# Side-chain replacements in a nanobody against a MurR/RpiR family regulator

A phenylalanine on a helix, with an aspartate about one turn away, marks the site considered here on a MurR/RpiR family transcriptional regulator from Mesorhizobium. The binder is a nanobody of 118 residues. All structures are computed, and every effect on binding is a prediction rather than a measurement.

Target sequence: MANVELLAARPVSQRPMPARNGRPTPPPTLVAALASGPKLVAKHPALGDFLRSRWADAAFMTATGMAEATGLPTTTLIRLLAALGYPNFRSFRDTVRAQLRST

Starting nanobody: EVQLVESGGGLVQPGRSLTLSCAASGFISEFNGFGWYRQAPGKQRELVAAISLVLTYYADSVKGRFTISRDNAKNSIYLQMNSLRPEDTALYYCARVFSFEDDDASVWGQGTQVTVSS

Predicted starting complex, target first:
């Protein structure tokens, strides 16, 4: 049984990020990965949107949860993250968690 | 740095409700997670509820009875505790969390005591 639930009253992908002090800085490796793989990100727009504006949510997700949020099969998500330089979901999530701890 | 201050604890009868508040001061981001932990005498501290921007977590022991919420305008996090039971008796702490895993927290408040007894 999942102990993690989406907040029903908060649409996620449609909201602009808060200004200045409310927006966390993304991990530098994620910034680099997005810059070096624009074709791969453009081919998967929901993943691209997630990585640009919702990456912090991954700290609190499972691989299945992020796959659902991005409309991808879990195996596809894992392969795409590997192509972006994250060998597995845990590697990506640990990077996100470390970035949040540093802010 | 952020500081967290809990309030709202007290003595209540079984079956009643109580709302805990956690006021945050200093710099916070709405993308930061926050959680409520509790520690009963002689037991290990456990995460009972947590909230990120778009997700919530509840321990099995409180699911359906407790509701965590967040008011970013007031920099406050709340725990609504309904249908309280004697086993909910504990010192309740608010903390900044970096995941919904049990030991992934920092910036602890002082705690507020909740006692559920007839």
């Amino acid at each position: 049984m999942a102990n993690v639930e989406l907040l029903a009253a908060r649409p996620v992908s449609q909201r602009p990020m808060p200004a200045r002090n409310g927006r966390p800085t993304p991990p530098p490796t994620l910034v680099a990965a997005l810059a070096s793989g624009p074709k791969l990100v453009a081919k998967h727009p929901a993943l691209g949107d997630f990585l640009r504006s919702r990456w912090a949510d991954a700290a609190f997700m499972t691989a299945t949860g992020m796959a659902e949020a991005t409309g991808l099969p879990t195996t596809t998500l894992i392969r795409l993250l590997a192509a972006l330089g994250y060998p597995n979901f845990r590697s990506f999530r640990d990077t996100v968690r470390a970035q949040l701890r540093s802010t | 740095e952020v500081q967290l201050v809990e309030s709202g604890g007290g003595l209540v009868q079984p079956g009643r409700s109580l709302t805990l508040s956690c006021a945050a001061s200093g710099f916070i981001s709405e993308f930061n997670g926050f959680g409520w932990y509790r520690q009963a005498p002689g037991k290990q501290r456990e995460l009972v509820a947590a909230i990120s921007l778009v997700l919530t977590y509840y321990a099995d022991s409180v699911k359906g009875r407790f509701t965590i919420s967040r008011d970013n305008a007031k920099n406050s996090i709340y725990l609504q505790m309904n249908s309280l039971r004697p086993e909910d008796t504990a010192l309740y702490y608010c903390a900044r969390v970096f995941s919904f895993e049990d030991d992934d927290a920092s910036v602890w408040g002082q705690g507020t005591q909740v006692t559920v007894s007839s």

Numbering is sequential along each chain and follows no antibody scheme. In the starting model, CDR1 lies against the target loop from M17 to P24. CDR2 runs along the target's N-terminal segment and reaches D57, F60 and M61, while CDR3 meets target F60 and the stretch from R93 to R101. All replacements are in the binder, and each design is made from the best design so far.

Design 1. E101S replaces a CDR3 glutamate that forms salt bridges with target R93 and R97. The predicted affinity trails that of the starting nanobody, and E101 is retained. The variant cannot be placed reliably on the target, so its contacts are unknown. A short, neutral serine presumably cannot stand in for a carboxylate facing arginines.

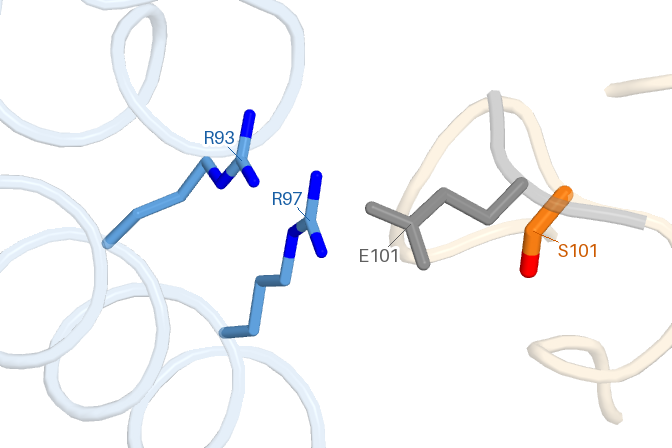
E101S beside target R93 and R97, with the old side chain in gray, the new one in orange and target residues in blue. Only one of the repeated predictions is pictured each time, with dashes for its possible hydrogen bonds; the description keeps to bonds found in a majority of the models.

Design 2. S99W puts tryptophan in place of a CDR3 serine that rests against target R97. The variant is modelled as a compromised binder and is set aside. No dependable binding geometry emerges, but the large indole may need more room than this part of the interface offers.

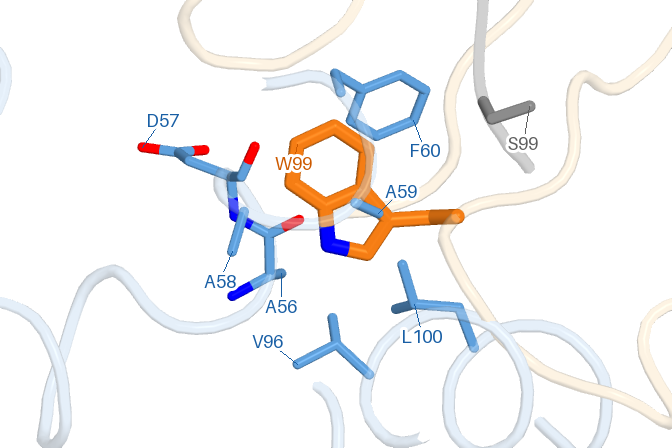
S99W laid onto the earlier design's pose, with target residues including D57, F60, V96 and L100.

Design 3. V54R replaces a CDR2 valine that contacts target L6 and D57 and shares a backbone hydrogen bond with target L7. The prediction is that V54R improves binding, and it is carried forward. The arginine keeps the backbone bond, forms a salt bridge with target D57 and lies against target R54. Pairing with the aspartate plausibly outweighs the cost of bringing two arginines together.

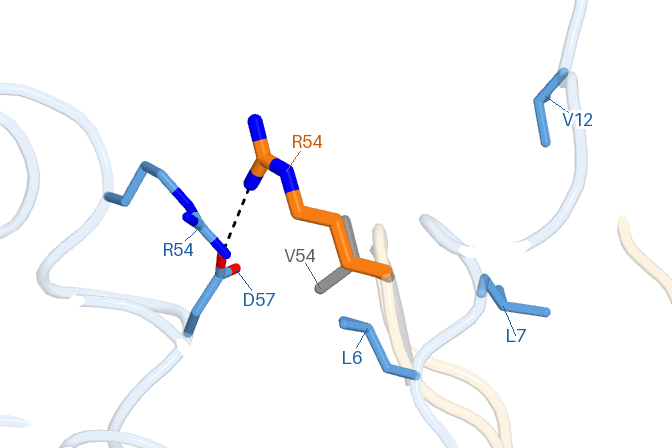
V54R among target L6, L7, V12, R54 and D57.

Design 4. Y58S+F98Y alters a CDR2 tyrosine whose backbone hydrogen-bonds to target N3 and a CDR3 phenylalanine lying against target L100 and R101. Here the pair keeps predicted binding about steady and is not adopted. Both new residues preserve those contacts, although binder F31 loses touch with target A56. Backbone bonds need no particular side chain and tyrosine retains the ring, which may explain the tolerance, but opposing effects could also cancel.

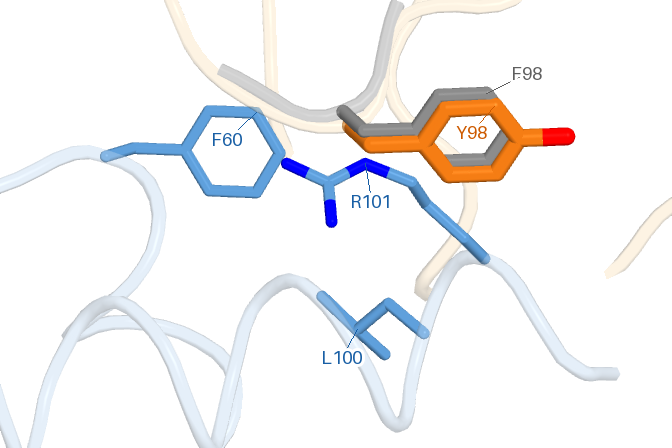
F98Y with target F60, L100 and R101.

Design 5. L53Q+Y58S changes two CDR2 residues, a leucine that only grazes target L7 and the tyrosine bonded through its backbone to target N3. The computed affinity exceeds that of the best design so far, and both replacements are kept. Binder Q53 hydrogen-bonds to the backbone of target S53, while binder S58 has no lasting contact. Target D57 gains hydrogen bonds from binder S52 and the backbone of binder Q53 and R54, as well as contact with binder L55. The salt bridge to D57 is lost, as is the contact of binder I51 with target L7. A closer fit of CDR2 around the aspartate may explain the gain, though this design alone cannot credit either replacement.

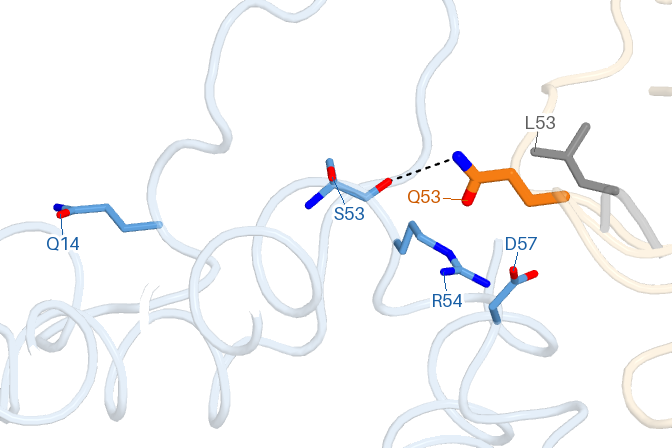
L53Q with target Q14, S53, R54 and D57.

Design 6. Q53L restores leucine where glutamine bonds to target S53 and D57, leaving binder S58 in place. The variant behaves in the model as a weaker binder, so Q53 stays. Leucine only brushes target L7 and D57. Binder S52, R54 and L55 lose their newly gained contacts with D57, although the salt bridge returns. This reversal isolates the glutamine as beneficial, probably because its polar side chain helps seat the loop.

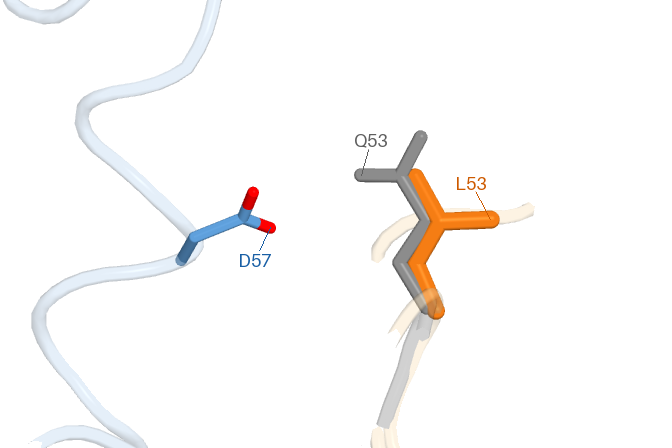
Q53L near target D57, with the old binder laid onto the new pose.

Design 7. R54Y replaces the CDR2 arginine that lies against target R54 and bonds through its backbone to target D57. R54Y is predicted to impair binding severely and is dropped. Tyrosine contacts D57 and regains the backbone bond to target L7, but binder Q53 loses target S53 and binder L55 leaves D57. Since arginine outperforms both valine and tyrosine, a flexible, positive side chain seems to suit the aspartate's surroundings, even without a persistent salt bridge.

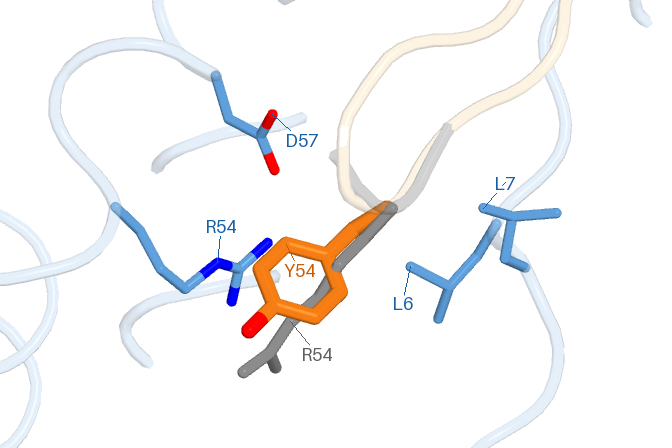
R54Y with target L6, L7, R54 and D57, the old binder superposed on the new pose.

Design 8. F100L exchanges a CDR3 phenylalanine that sits against target F60 for leucine. Here the replacement sharply lowers predicted binding, and the phenylalanine is retained. Leucine still touches F60, but binder E101 loses its salt bridge with target R97. The aromatic ring may both fit F60 better and hold the neighbouring glutamate in position.

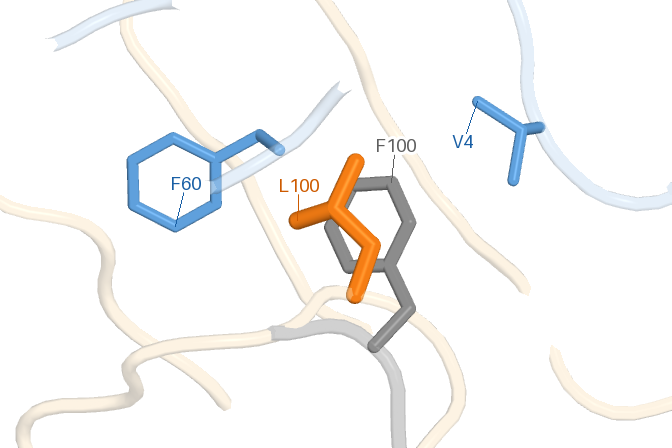
F100L with target V4 and F60, the old binder superposed on the new pose.

Design 9. S52E+L55N changes a CDR2 serine that hydrogen-bonds to target D57 and touches F60, along with a leucine that covers target D57, F60 and M61. The expected affinity falls far below that of the best design so far, and neither replacement is kept. The nanobody adopts a different pose, in which neither new residue holds a stable contact. Repulsion between glutamate and D57, loss of the leucine's nonpolar surface, or both could be responsible.

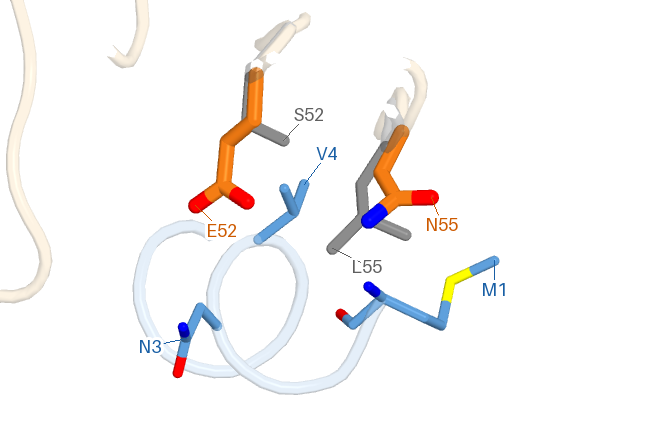
S52E+L55N with target M1, N3 and V4, the old binder superposed on the new pose.

Design 10. S52V changes only the serine next to target D57 and F60. The variant is modelled as a severely compromised binder and is discarded. Its position on the target is uncertain. Valine is branched and has no hydroxyl, so it may press a wholly nonpolar group against the charged aspartate.

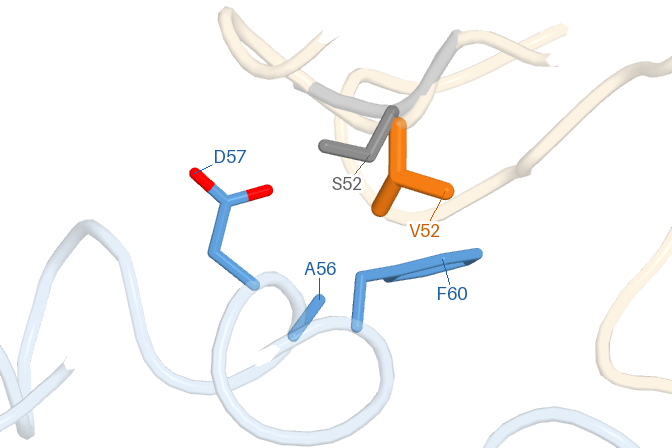
S52V laid onto the earlier design's pose, with target A56, D57 and F60.

Design 11. R96Y replaces a CDR3 arginine that hydrogen-bonds to the backbone of target L100 and T103. R96Y is expected to impair binding greatly, and the arginine stays. The model settles on no trustworthy arrangement. Arginine can donate several hydrogen bonds to the carbonyls at the end of a helix, a role that tyrosine probably cannot fill.

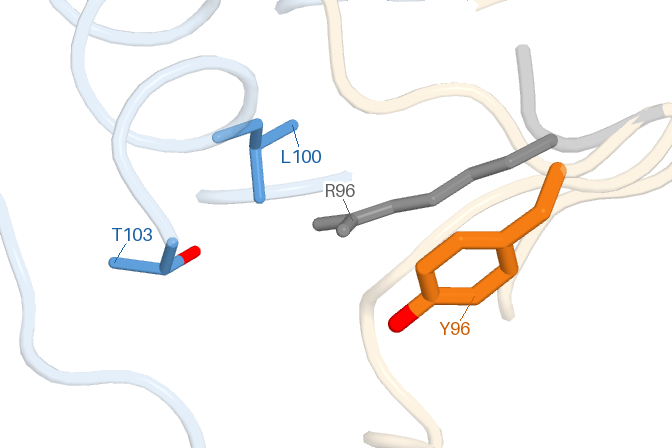
R96Y laid onto the earlier design's pose, with target L100 and T103.

Design 12. F31E+L55D puts acids in place of a CDR1 phenylalanine touching target R23, P24 and A56 and the CDR2 leucine touching target D57, F60 and M61. Here the pair greatly lowers computed binding and is rejected. No reliable complex is obtained. Both replacements remove nonpolar surface, and the new aspartate may also repel target D57, but their contributions cannot be separated.

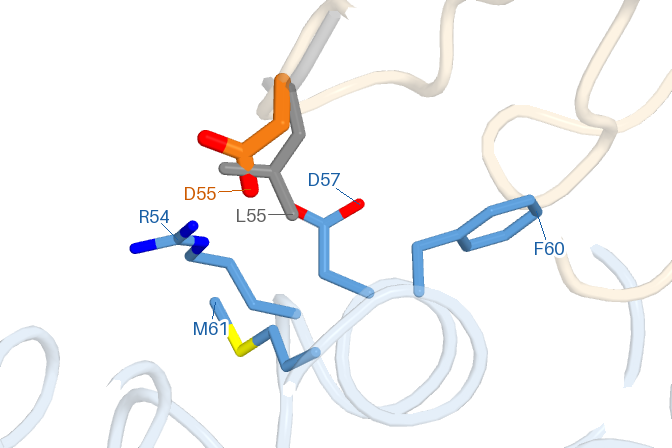
L55D laid onto the earlier design's pose, with target R54, D57, F60 and M61.

Design 13. F27T replaces a CDR1 phenylalanine resting on target G22. The predicted affinity trails that of the best design so far, so F27 remains. Threonine makes only glancing contact with target N21. Elsewhere, binder Q53 loses its bond to target S53 and binder I51 returns to target L7. A broad ring probably covers the backbone at a glycine better than a short side chain can.

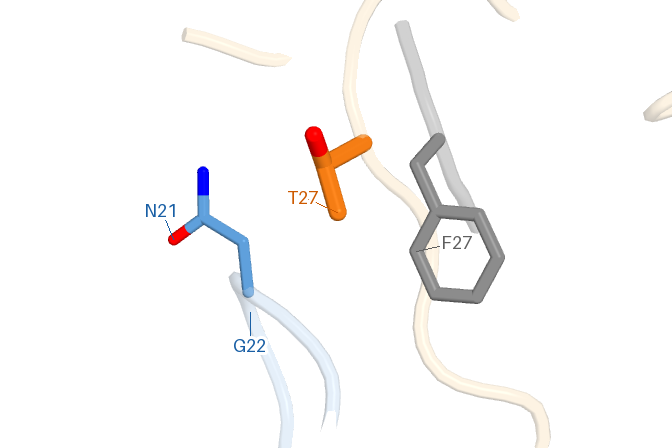
F27T with target N21 and G22, the old binder superposed on the new pose.

Design 14. S52T adds a methyl group to the serine that bonds to target D57 and touches F60. The variant behaves in the model as roughly equivalent to the best design so far, which keeps its serine. Threonine still touches F60, but the hydrogen bonds from binder positions 52 to 54 to target D57 and S53 disappear. In possible compensation, binder R54 regains its salt bridge with D57 and binder I51 contacts target L7. Threonine resembles valine in shape, so its tolerance suggests that the hydroxyl matters, even without a modelled bond to D57.

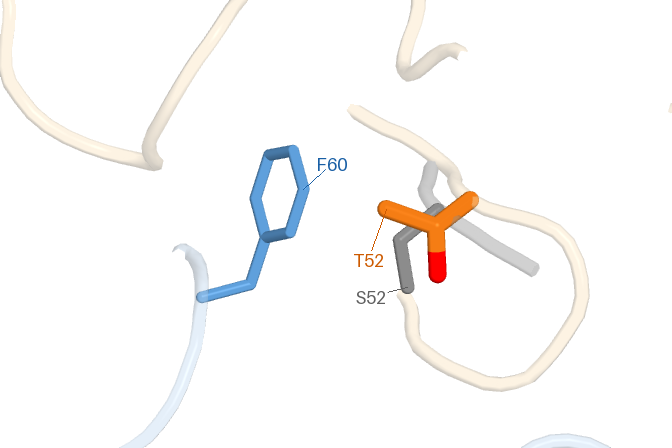
S52T with target F60, the old binder superposed on the new pose.

Design 15. V97M lengthens a CDR3 residue that only skims target F60. The prediction is that V97M strongly impairs binding, and valine is kept. The variant has no well-defined placement, and the light original contact does not explain so large a loss. Methionine might crowd F60 or disturb the base of CDR3.

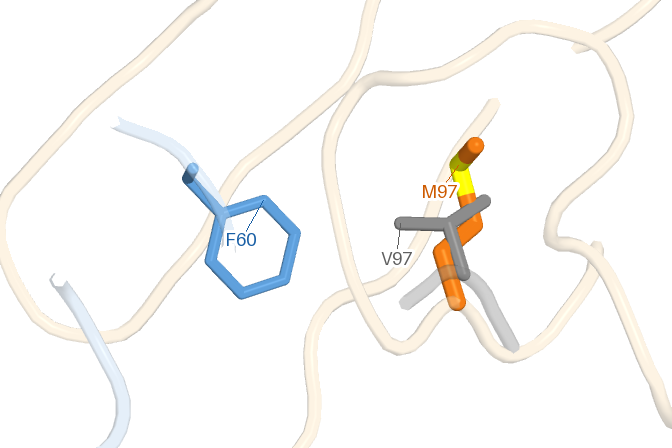
V97M laid onto the earlier design's pose, with target F60.

Design 16. R96G removes the side chain that bonds to the backbone of target L100 and T103. Here the replacement steeply lowers predicted binding and is not kept. New contacts cannot be assigned with confidence. Glycine may loosen the loop, but the large loss with tyrosine as well points to the arginine's own charge and hydrogen bonds.

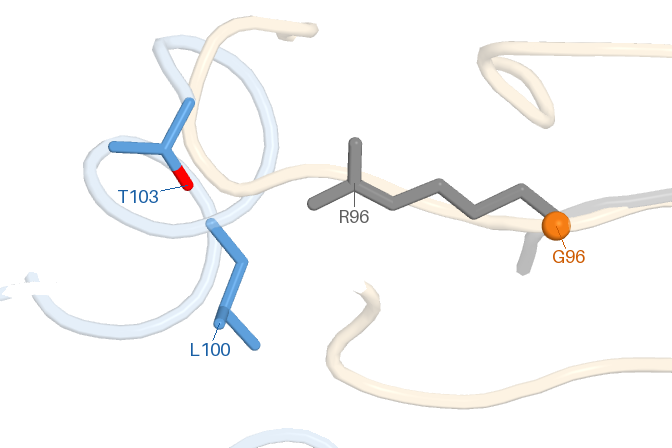
R96G laid onto the earlier design's pose, with target L100 and T103.

Design 17. F98Y, now alone, adds a hydroxyl to the CDR3 ring lying against target L100 and R101. The predicted affinity exceeds that of the best design so far, and the tyrosine is adopted. It touches the same residues and shows no new hydrogen bond, so the contacts do not explain the gain. The neutral result in design 4 came with a simultaneous Y58S and without Q53, which suggests that the benefit depends on context or was masked there.

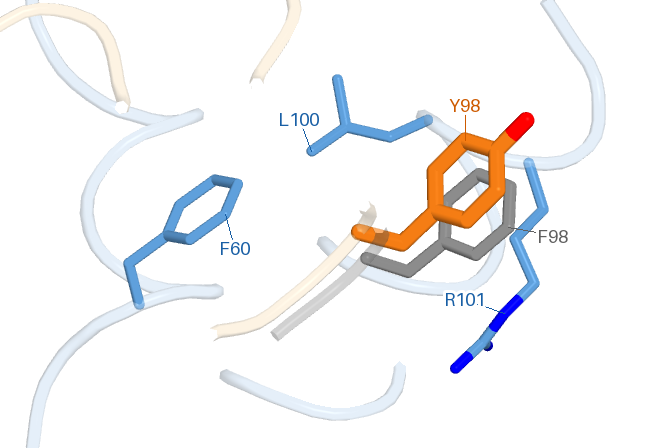
F98Y beside target F60, L100 and R101.

The best design overall is design 17, which carries L53Q+V54R+Y58S+F98Y. It is predicted to bind far better than the starting nanobody, and its interface is modelled with confidence.

Final nanobody: EVQLVESGGGLVQPGRSLTLSCAASGFISEFNGFGWYRQAPGKQRELVAAISQRLTYSADSVKGRFTISRDNAKNSIYLQMNSLRPEDTALYYCARVYSFEDDDASVWGQGTQVTVSS

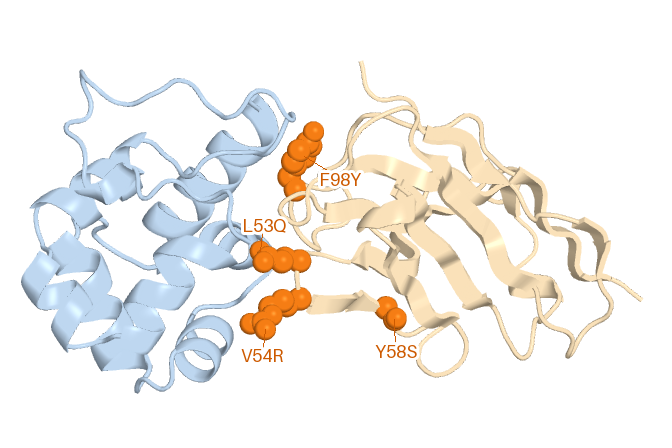
The whole final complex, with the target in pale blue, the binder in pale orange and the side chains that differ from the start as orange spheres.

The predictions favor a binder that surrounds target F60 with mostly nonpolar side chains and offers polar partners to target D57. At F60, this means an aromatic ring at binder position 100, a compact valine at 97 and probably leucine at 55, although that leucine is tested only in paired replacements. Near D57, it means a small hydroxyl-bearing residue at 52, glutamine at 53 and arginine at 54. Binder S58 is carried along without a demonstrated benefit of its own.

Toward the target's C-terminus, the models favor binder R96 for bonding to the backbone, tyrosine at 98 against target L100 and R101, and an acid at 101 facing target R97. Binder D104 also pairs with target R101 but is untested. The target loop from N21 to P24 appears best covered by the rings of binder F27 and F31, with direct evidence only for F27.

The predictions disfavor tryptophan at binder position 99, methionine at 97, valine at 52, tyrosine at 54, and loss of the charges at 96 and 101 or the rings at 27 and 100. Acidic side chains near target D57 also look unfavorable, though that evidence comes only from paired replacements.